Researcher: The target is an aminoglycoside phosphotransferase from Streptacidiphilus, possibly just one domain of it. The site takes in two helical stretches and their neighboring loops, and the binder is a nanobody.

Target sequence: MTTQLGDDAHYVDTTARLFGWLVDWQESGRLLLRRGEWVAQVHFSASRAFVRSLVHGPARESRELGLTETIKLLEREGFPVPRLGS

Starting nanobody: QVQLQESGGGLVQAGGSLRLSCAASGRTDGIKLMGWFRQAPGKEREFVAAISRLAGNTYDADSVKGRFAISRDNAKNTVYLQMNSLKPEDTAVYYCAAWVLRYLGGIYDHKYYWGQGTQVTVSS

The predicted pose of the binder on its target:
């Protein structure tokens, strides 16, 4: 039984929202994340497992990131937007 | 499941310094971010500073940038807020907060935990 990354889509989604990224789930099932000049397109398998992120930053060069690198980017370029209550 | 204990608050003259501490205990393995909020009487609680667990990135509100510094000791599950060049406007109850992400039944769940608060009073 795997309990670590049972739904990578939720992990990326909740991290992006905590760190103030604009979150846009596309009809294809891809997740588009934006903050400032940063854009990340996150791809998931049919089972919602992480496949890759394709990322553009201020330099406008595309890079492919793994899951951990994606999370670190969201934290590095983001700013916490904690919601109070419940 | 997570308990937060603040310490280090008190009364200080304008221009002075204080160091706040917040120790996390309980089920701390899911903590992704720890930080500080403050609330002055009659005002909404506002973000002060935070530090991420994975990368150690720090975040400061504009009102405290350059004056306050957050740091951490991951071995002790503790974060610190060094508060310098204090102003009367910094007077508030300072709350420690922890953002926790846990895997529960096929979904990541998230929740904020709060400490009880520590009073900081800056006299002119």
């Amino acid at each position: 039984m795997t309990t670590q990354l049972g739904d990578d889509a939720h992990y990326v989604d909740t991290t992006a929202r905590l760190f103030g990224w604009l979150v846009d789930w596309q009809e294809s099932g891809r997740l588009l994340l934006r903050r400032g000049e940063w854009v990340a397109q996150v791809h998931f398998s049919a089972s919602r497992a992480f496949v890759r992120s394709l990322v553009h930053g201020p330099a406008r060069e595309s890079r492919e990131l793994g899951l951990t690198e994606t999370i670190k980017l969201l934290e590095r370029e983001g700013f916490p937007v904690p919601r109070l209550g419940s | 499941q997570v308990q937060l204990q603040e310490s280090g608050g008190g009364l200080v003259q304008a221009g002075g310094s204080l160091r706040l501490s917040c120790a996390a205990s309980g089920r701390t393995d899911g903590i992704k971010l720890m930080g500080w909020f403050r609330q002055a009487p009659g005002k909404e609680r506002e973000f002060v500073a935070a530090i991420s667990r994975l990368a150690g990135n720090t975040y400061d509100a504009d009102s405290v940038k350059g004056r306050f510094a957050i740091s951490r000791d991951n071995a002790k599950n503790t974060v610190y807020l060094q508060m310098n060049s204090l102003k009367p406007e910094d007077t508030a109850v300072y709350y420690c907060a922890a953002w926790v992400l846990r895997y529960l039944g096929g979904i990541y769940d998230h929740k904020y935990y709060w400490g009880q608060g520590t009073q900081v009073t800056v006299s002119s």

Modeller: Every structure and binding effect discussed here is computed, and none is measured. Numbering runs sequentially along each chain, without an antibody scheme. Each step starts from the best design so far, and only improvements are carried forward.

Researcher: In the binder's CDR1, L33 rests against target F19 and P80. What does L33Y do?

Modeller: It is predicted to destabilize the complex. No reliable pose emerges, but a larger, polar-tipped ring may fit poorly against these nonpolar residues.

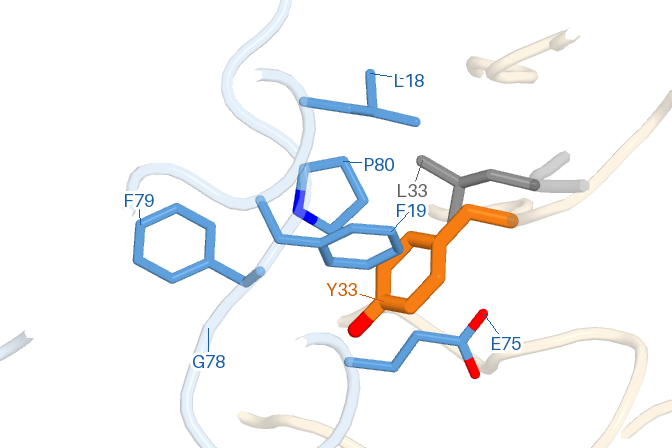
L33Y, with the old side chain gray, the new one orange, and target residues including F19 and P80 blue. Here and below, any dashes link polar atoms that lie close in one sampled model; the text goes by what most predictions agree on, which may be fewer bonds.

Researcher: Binder Y103, in CDR3, only grazes target D7. How does Y103T fare?

Modeller: Predicted affinity is essentially unchanged, so tyrosine stays. Threonine makes no lasting contact, although binder Y112 gains one with target R83. Position 103 probably contributes little here.

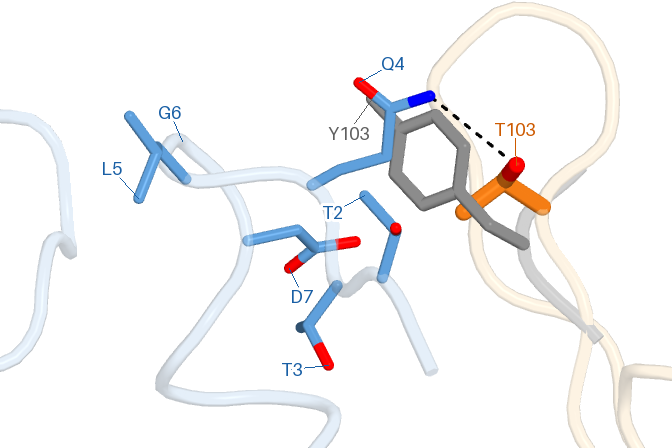
Y103T beside target residues T2 through D7.

Researcher: Next come K32V and Y108W. Binder K32 in CDR1 brushes target Y11, while Y108 in CDR3 lies against target D7, H10 and Y11.

Modeller: The pair performs about the same in silico, and neither edit is kept. V32 grazes target L18, and W108 contacts D7 and H10 but not Y11. Binder S52 and Y112 gain packing with target E75 and R83, respectively. The edits could each be neutral or could cancel out.

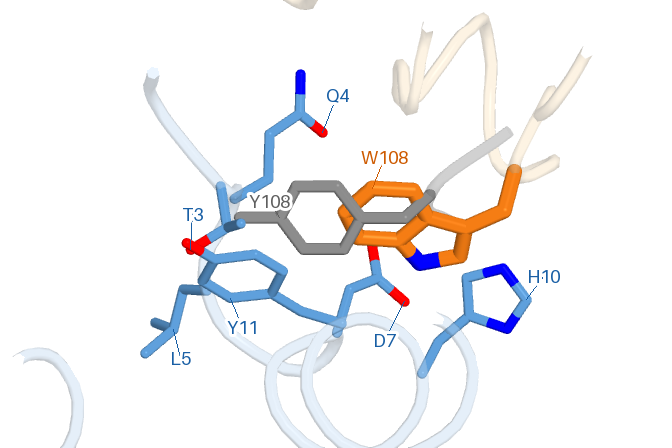
Y108W with target D7, H10 and Y11.

Researcher: What about L54Y with I107Q? Binder L54 in CDR2 sits against target I71 and K72, and I107 in CDR3 has no consistent partner.

Modeller: Predicted affinity decreases, and the binder cannot be placed with confidence. Crowding of the target helix by tyrosine is plausible, though the edits are not separated.

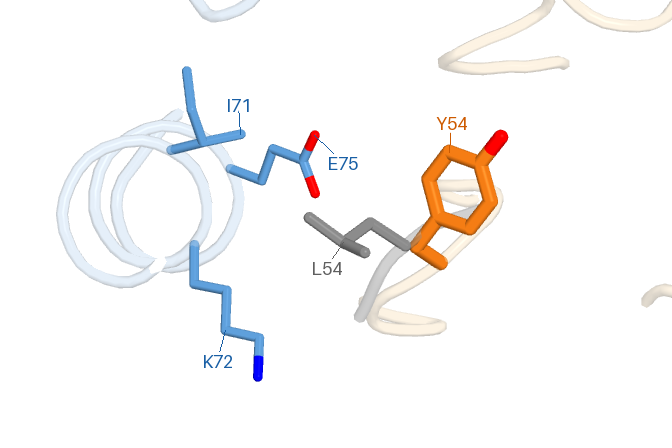
L54Y with target I71, K72 and E75.

Researcher: Another step combines R53A and W99F. Binder R53 in CDR2 makes no stable contact, and W99 in CDR3 leans on target L18.

Modeller: This outperforms the start in silico and becomes the best design so far. F99 still meets L18, and A53 stays free. The pose shifts: binder K32 reaches target F19 and E75, and binder A50 meets target P80. Binder L33 and F47 lose target F19 and F79, respectively, and binder S52 loses its hydrogen bond to E75. Smaller side chains may let the binder settle differently, but neither edit can be credited alone.

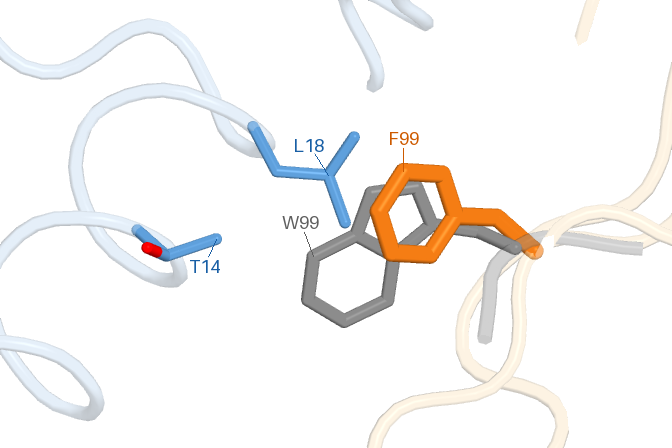
W99F with target T14 and L18.

Researcher: With binder F99 now resting on target L18, what follows from F99P?

Modeller: It is computed to be strongly unfavorable, leaving no dependable pose. Proline removes the aromatic ring and constrains the backbone, and either could disrupt the base of CDR3.

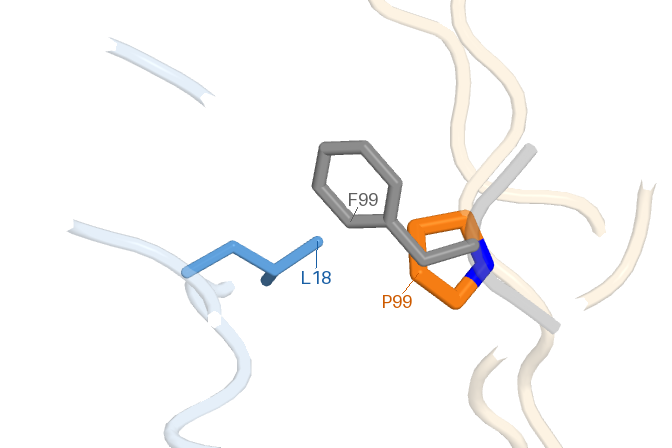
F99P near target L18, with the variant laid onto the earlier design's pose.

Researcher: And A55D with Y112D? Binder A55 in CDR2 touches target R76. Y112 in CDR3 lies against target R83 and L84 and hydrogen-bonds to the R83 backbone.

Modeller: Together they are predicted to destabilize the complex, and the pose is uncertain. Despite the nearby arginines, the aspartates may cost more in packing and lost hydration than they recover through charge attraction.

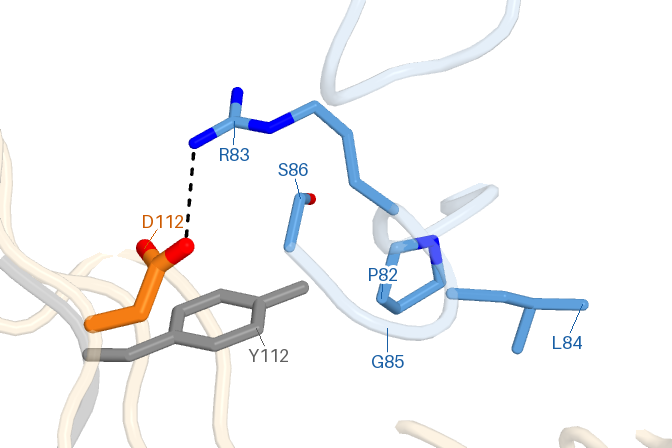
Y112D beside target P82, R83 and L84.

Researcher: Y108W now comes alone. Binder Y108 currently contacts target H10, Y11 and T14, with a hydrogen bond to T14.

Modeller: Predicted affinity increases, and the edit is kept. W108 covers target D7, H10 and Y11. The pose shifts, restoring the L33 contact with target F19, the F47 contact with target F79 and the S52 hydrogen bond to target E75. Binder K32 loses F19 and its salt bridge to E75. The broader ring may seat the binder better. Its earlier neutral showing included K32V and preceded R53A and W99F, so context seems to matter.

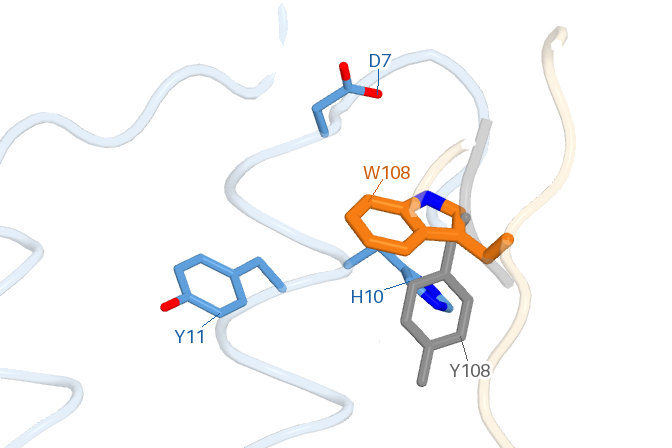
Y108W with target D7, H10 and Y11, the old binder laid onto the new pose.

Researcher: In CDR2, binder L54 contacts target I71 and K72, while N57 skims target E75 and R76. What do L54V and N57R do?

Modeller: They are computed to be favorable, and both are carried forward. V54 retains I71 and K72, adds E75, and hydrogen-bonds to it through its own backbone. R57 lies along target R76 and hydrogen-bonds to that residue's backbone, while binder A55 gains target K72 and E75. The shorter valine may let the loop approach more closely, though arginine could equally supply the gain.

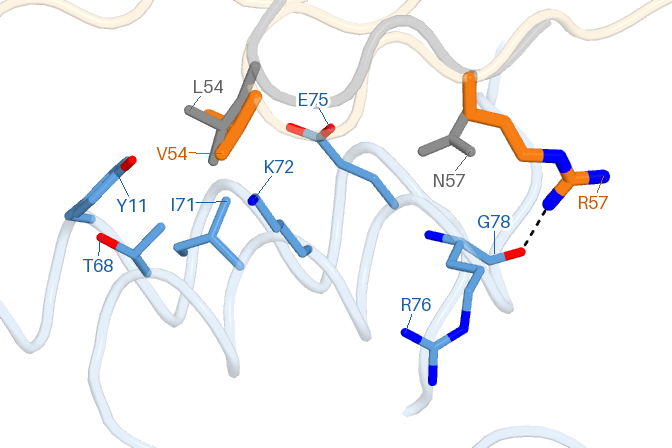
L54V and N57R with target I71, K72, E75 and R76.

Researcher: Binder H110 in CDR3 hydrogen-bonds to target H10. How does H110L compare?

Modeller: It underperforms badly in silico, with no trustworthy pose. Leucine cannot form that side-chain bond, and histidine's polar ring may also help shape the loop.

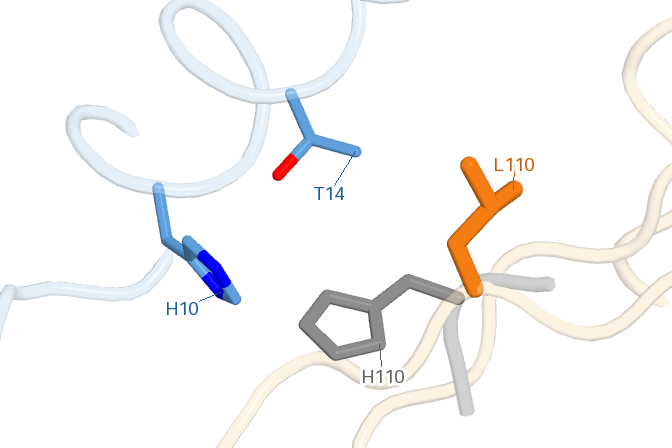
H110L with target H10 and T14.

Researcher: What about V54W with G106L? Binder V54 engages target I71, K72 and E75, while G106 in CDR3 has no regular contact.

Modeller: Predicted affinity decreases sharply, and no clear binding mode remains. As with tyrosine, a large ring at 54 may crowd the helix, but replacing glycine could also distort CDR3.

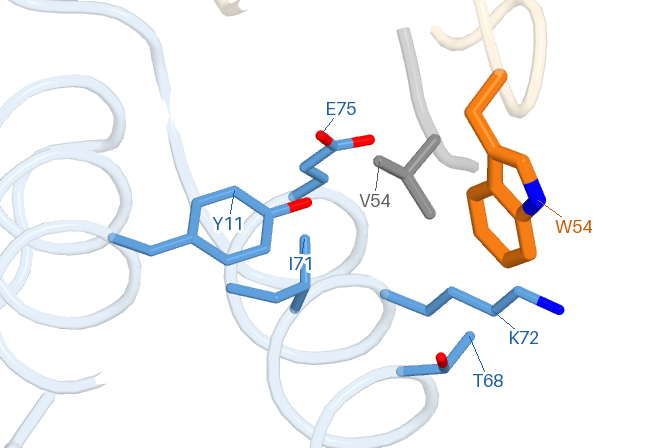
V54W with target I71, K72 and E75.

Researcher: Binder Y112 now hydrogen-bonds to the backbone of target V81. What does Y112D do by itself?

Modeller: It is predicted to destabilize the complex severely. The pose is unresolved, but aspartate is probably too short to replace tyrosine along this target loop.

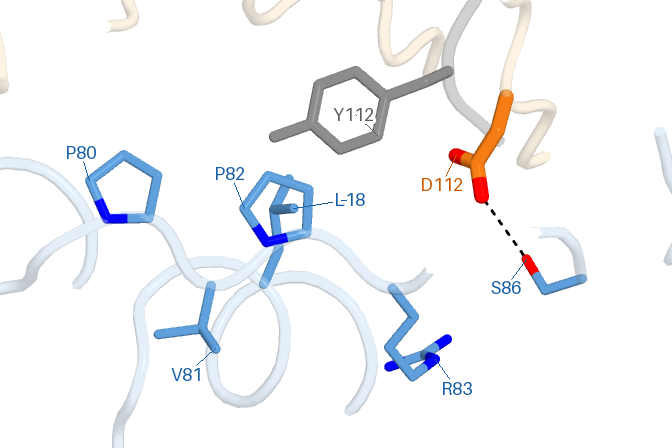
Y112D with target V81, P82 and R83.

Researcher: Next are A53L and V54I. Binder A53 just reaches target E75, and V54 contacts target I71, K72 and E75.

Modeller: The pair is computed to be highly unfavorable and yields no convincing pose. Added bulk may crowd this CDR2 turn. Earlier designs accommodate arginine at 53 and leucine at 54, however, so size alone does not explain it.

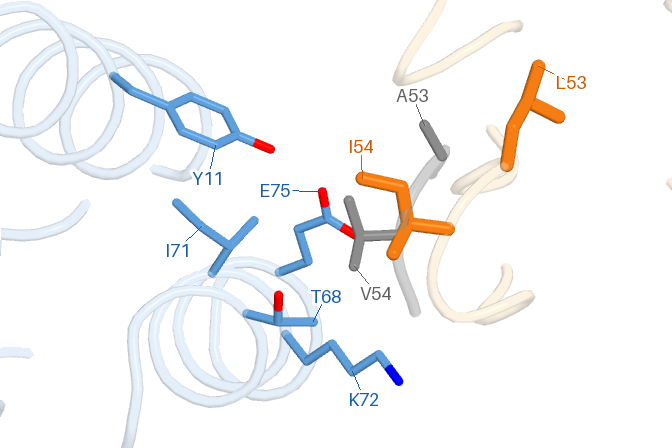
V54I and A53L with target I71, K72 and E75.

Researcher: And Y59A with Y112I? Binder Y59 in CDR2 nestles against target F19, F79 and P80 and hydrogen-bonds to the E75 backbone. Y112 bonds to the backbone of target V81.

Modeller: That variant underperforms in silico. A59 only brushes P80, and I112 skims target R83 and L84. In a shifted pose, binder F47 and S52 lose target F79 and E75, respectively. Binder K32 regains F19 and its E75 salt bridge, and framework F37 meets L84. These gains apparently cannot replace the tyrosines' packing and hydrogen bonds.

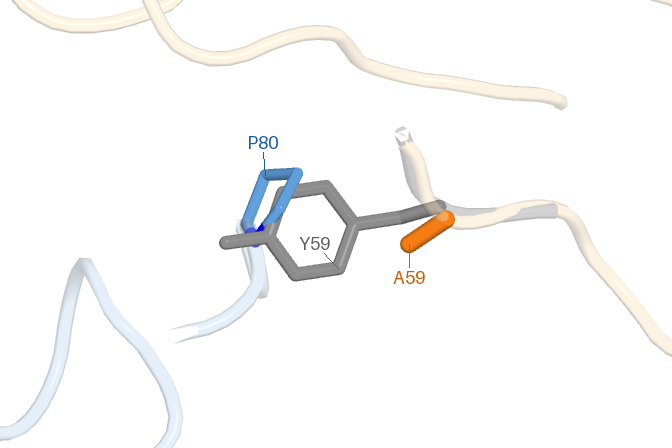
Y59A near target P80, with the old binder laid onto the new pose.

Researcher: Binder W108 currently lies against target G6, H10 and Y11. What happens with the reversal, W108Y?

Modeller: There is a large decrease in predicted affinity. Tyrosine contacts target D7 and H10 and hydrogen-bonds to D7 and the backbone of G6 and D7. Yet binder F99 loses target L84, and binder H110 and Y112 lose their hydrogen bonds. Tryptophan's broad face may position the rest of CDR3 in a way that extra local bonds cannot.

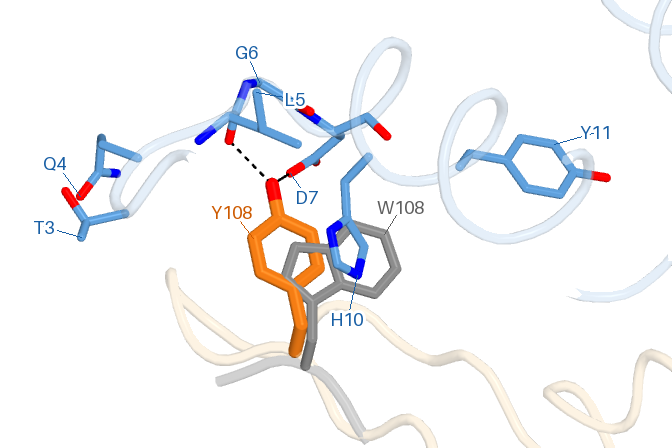
W108Y with target G6, D7, H10 and Y11.

Researcher: From those same W108 contacts, and the Y112 bond to target V81, what do W108R and Y112L give?

Modeller: They are predicted to destabilize the complex greatly. R108 retains only target H10, and L112 grazes target L84 and S86. Binder Y103 gains target Y11, but F99 loses L84. Both edits remove aromatic surface, so either could be responsible.

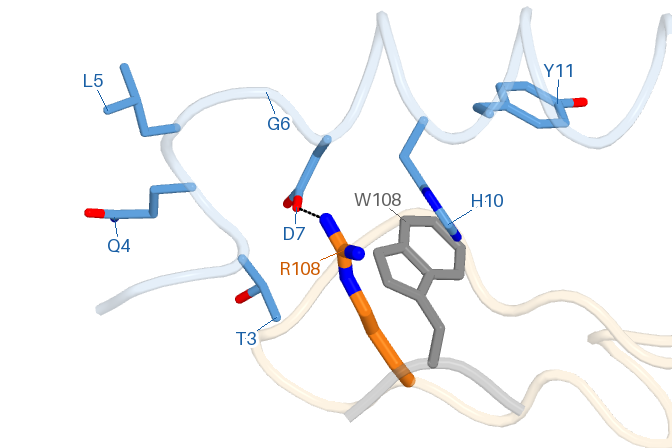
W108R with target G6, H10 and Y11.

Researcher: Binder H110 and Y112 hydrogen-bond to target H10 and V81, respectively. How about H110L with Y112E?

Modeller: The combination underperforms by a wide margin in silico. L110 meets target L18, and E112 forms a salt bridge with target R83. Binder K32 bonds to target Y11 and F37 touches target L84, but binder L33 and F99 lose L18, and F99 also loses target T14. The salt bridge seems a poor trade for the original bonds and helix packing.

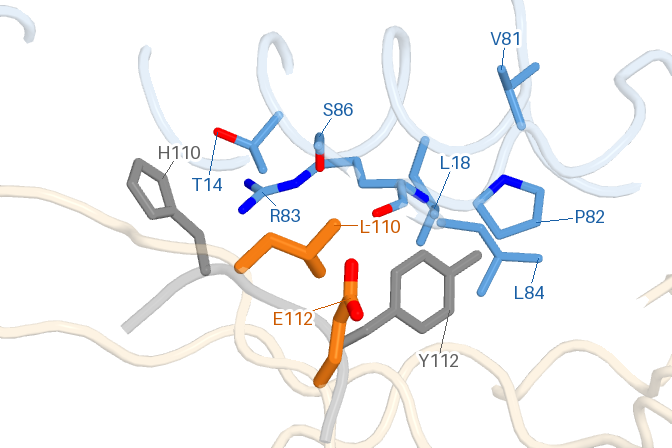
Y112E and H110L with target T14, L18, V81 and R83.

Researcher: Binder F99 sits among target T14, L18 and L84. What does F99Y do?

Modeller: The added hydroxyl is computed to be unfavorable. Y99 keeps only L18, and binder H110 and Y112 lose their hydrogen bonds, although Y103 gains target Q4. This largely nonpolar spot seems to prefer a plain phenyl ring.

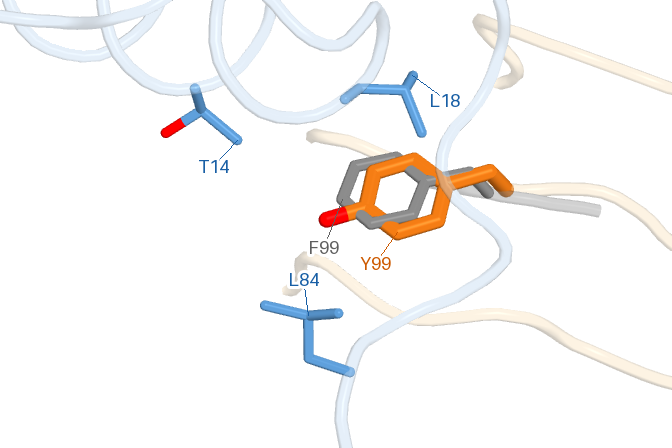
F99Y with target T14, L18 and L84.

Researcher: Binder K32 makes only glancing contact with target Y11, F19 and E75. What about K32L?

Modeller: It is predicted to stabilize the complex and is kept. L32 settles against target Y11 and L18, probably giving them a better nonpolar partner than lysine. Binder V54 loses packing with E75, and W108 with Y11. Binder H110 trades its bond to target H10 for packing against target T14, so that bond appears dispensable here.

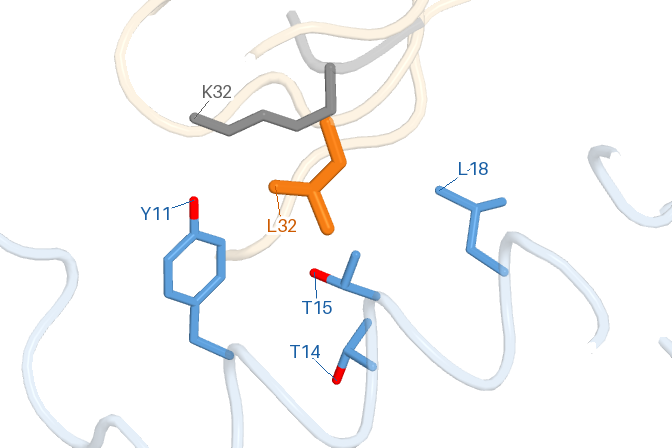
K32L with target Y11, T14, T15 and L18.

Researcher: Which design is best overall?

Modeller: This one, carrying K32L, R53A, L54V, N57R, W99F and Y108W. It far outperforms the start in silico, and its interface is confidently predicted.

Final nanobody: QVQLQESGGGLVQAGGSLRLSCAASGRTDGILLMGWFRQAPGKEREFVAAISAVAGRTYDADSVKGRFAISRDNAKNTVYLQMNSLKPEDTAVYYCAAFVLRYLGGIWDHKYYWGQGTQVTVSS

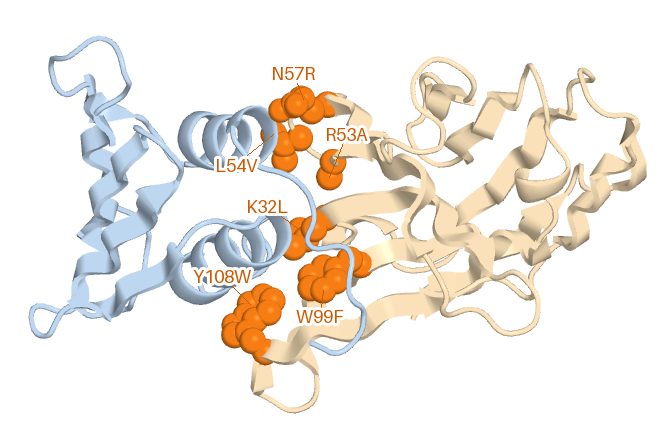
The whole final complex, with the target pale blue, the binder pale orange and side chains that differ from the start as orange spheres.

Researcher: What does this target want from a binder?

Modeller: The predictions favor nonpolar side chains of fitting size along the target stretch from L5 to F19: leucines at binder 32 and 33, phenylalanine at 99 and tryptophan at 108, with L101 alongside. Around target E75 and R76, they favor a hydrogen-bonding CDR2, with S52, small residues at 53 to 55 and arginine at 57, although the CDR2 edits are only assessed in pairs. Binder Y59 and framework F37, F47 and W114 cover the target loop from F79 to L84.

They also favor keeping histidine at 110 and tyrosine at 112, even though Y112 is not among the final contacts. Likely things to avoid are large rings at 33 or 54, proline or tyrosine at 99, and trading aromatic residues for charges merely because an opposite charge lies nearby.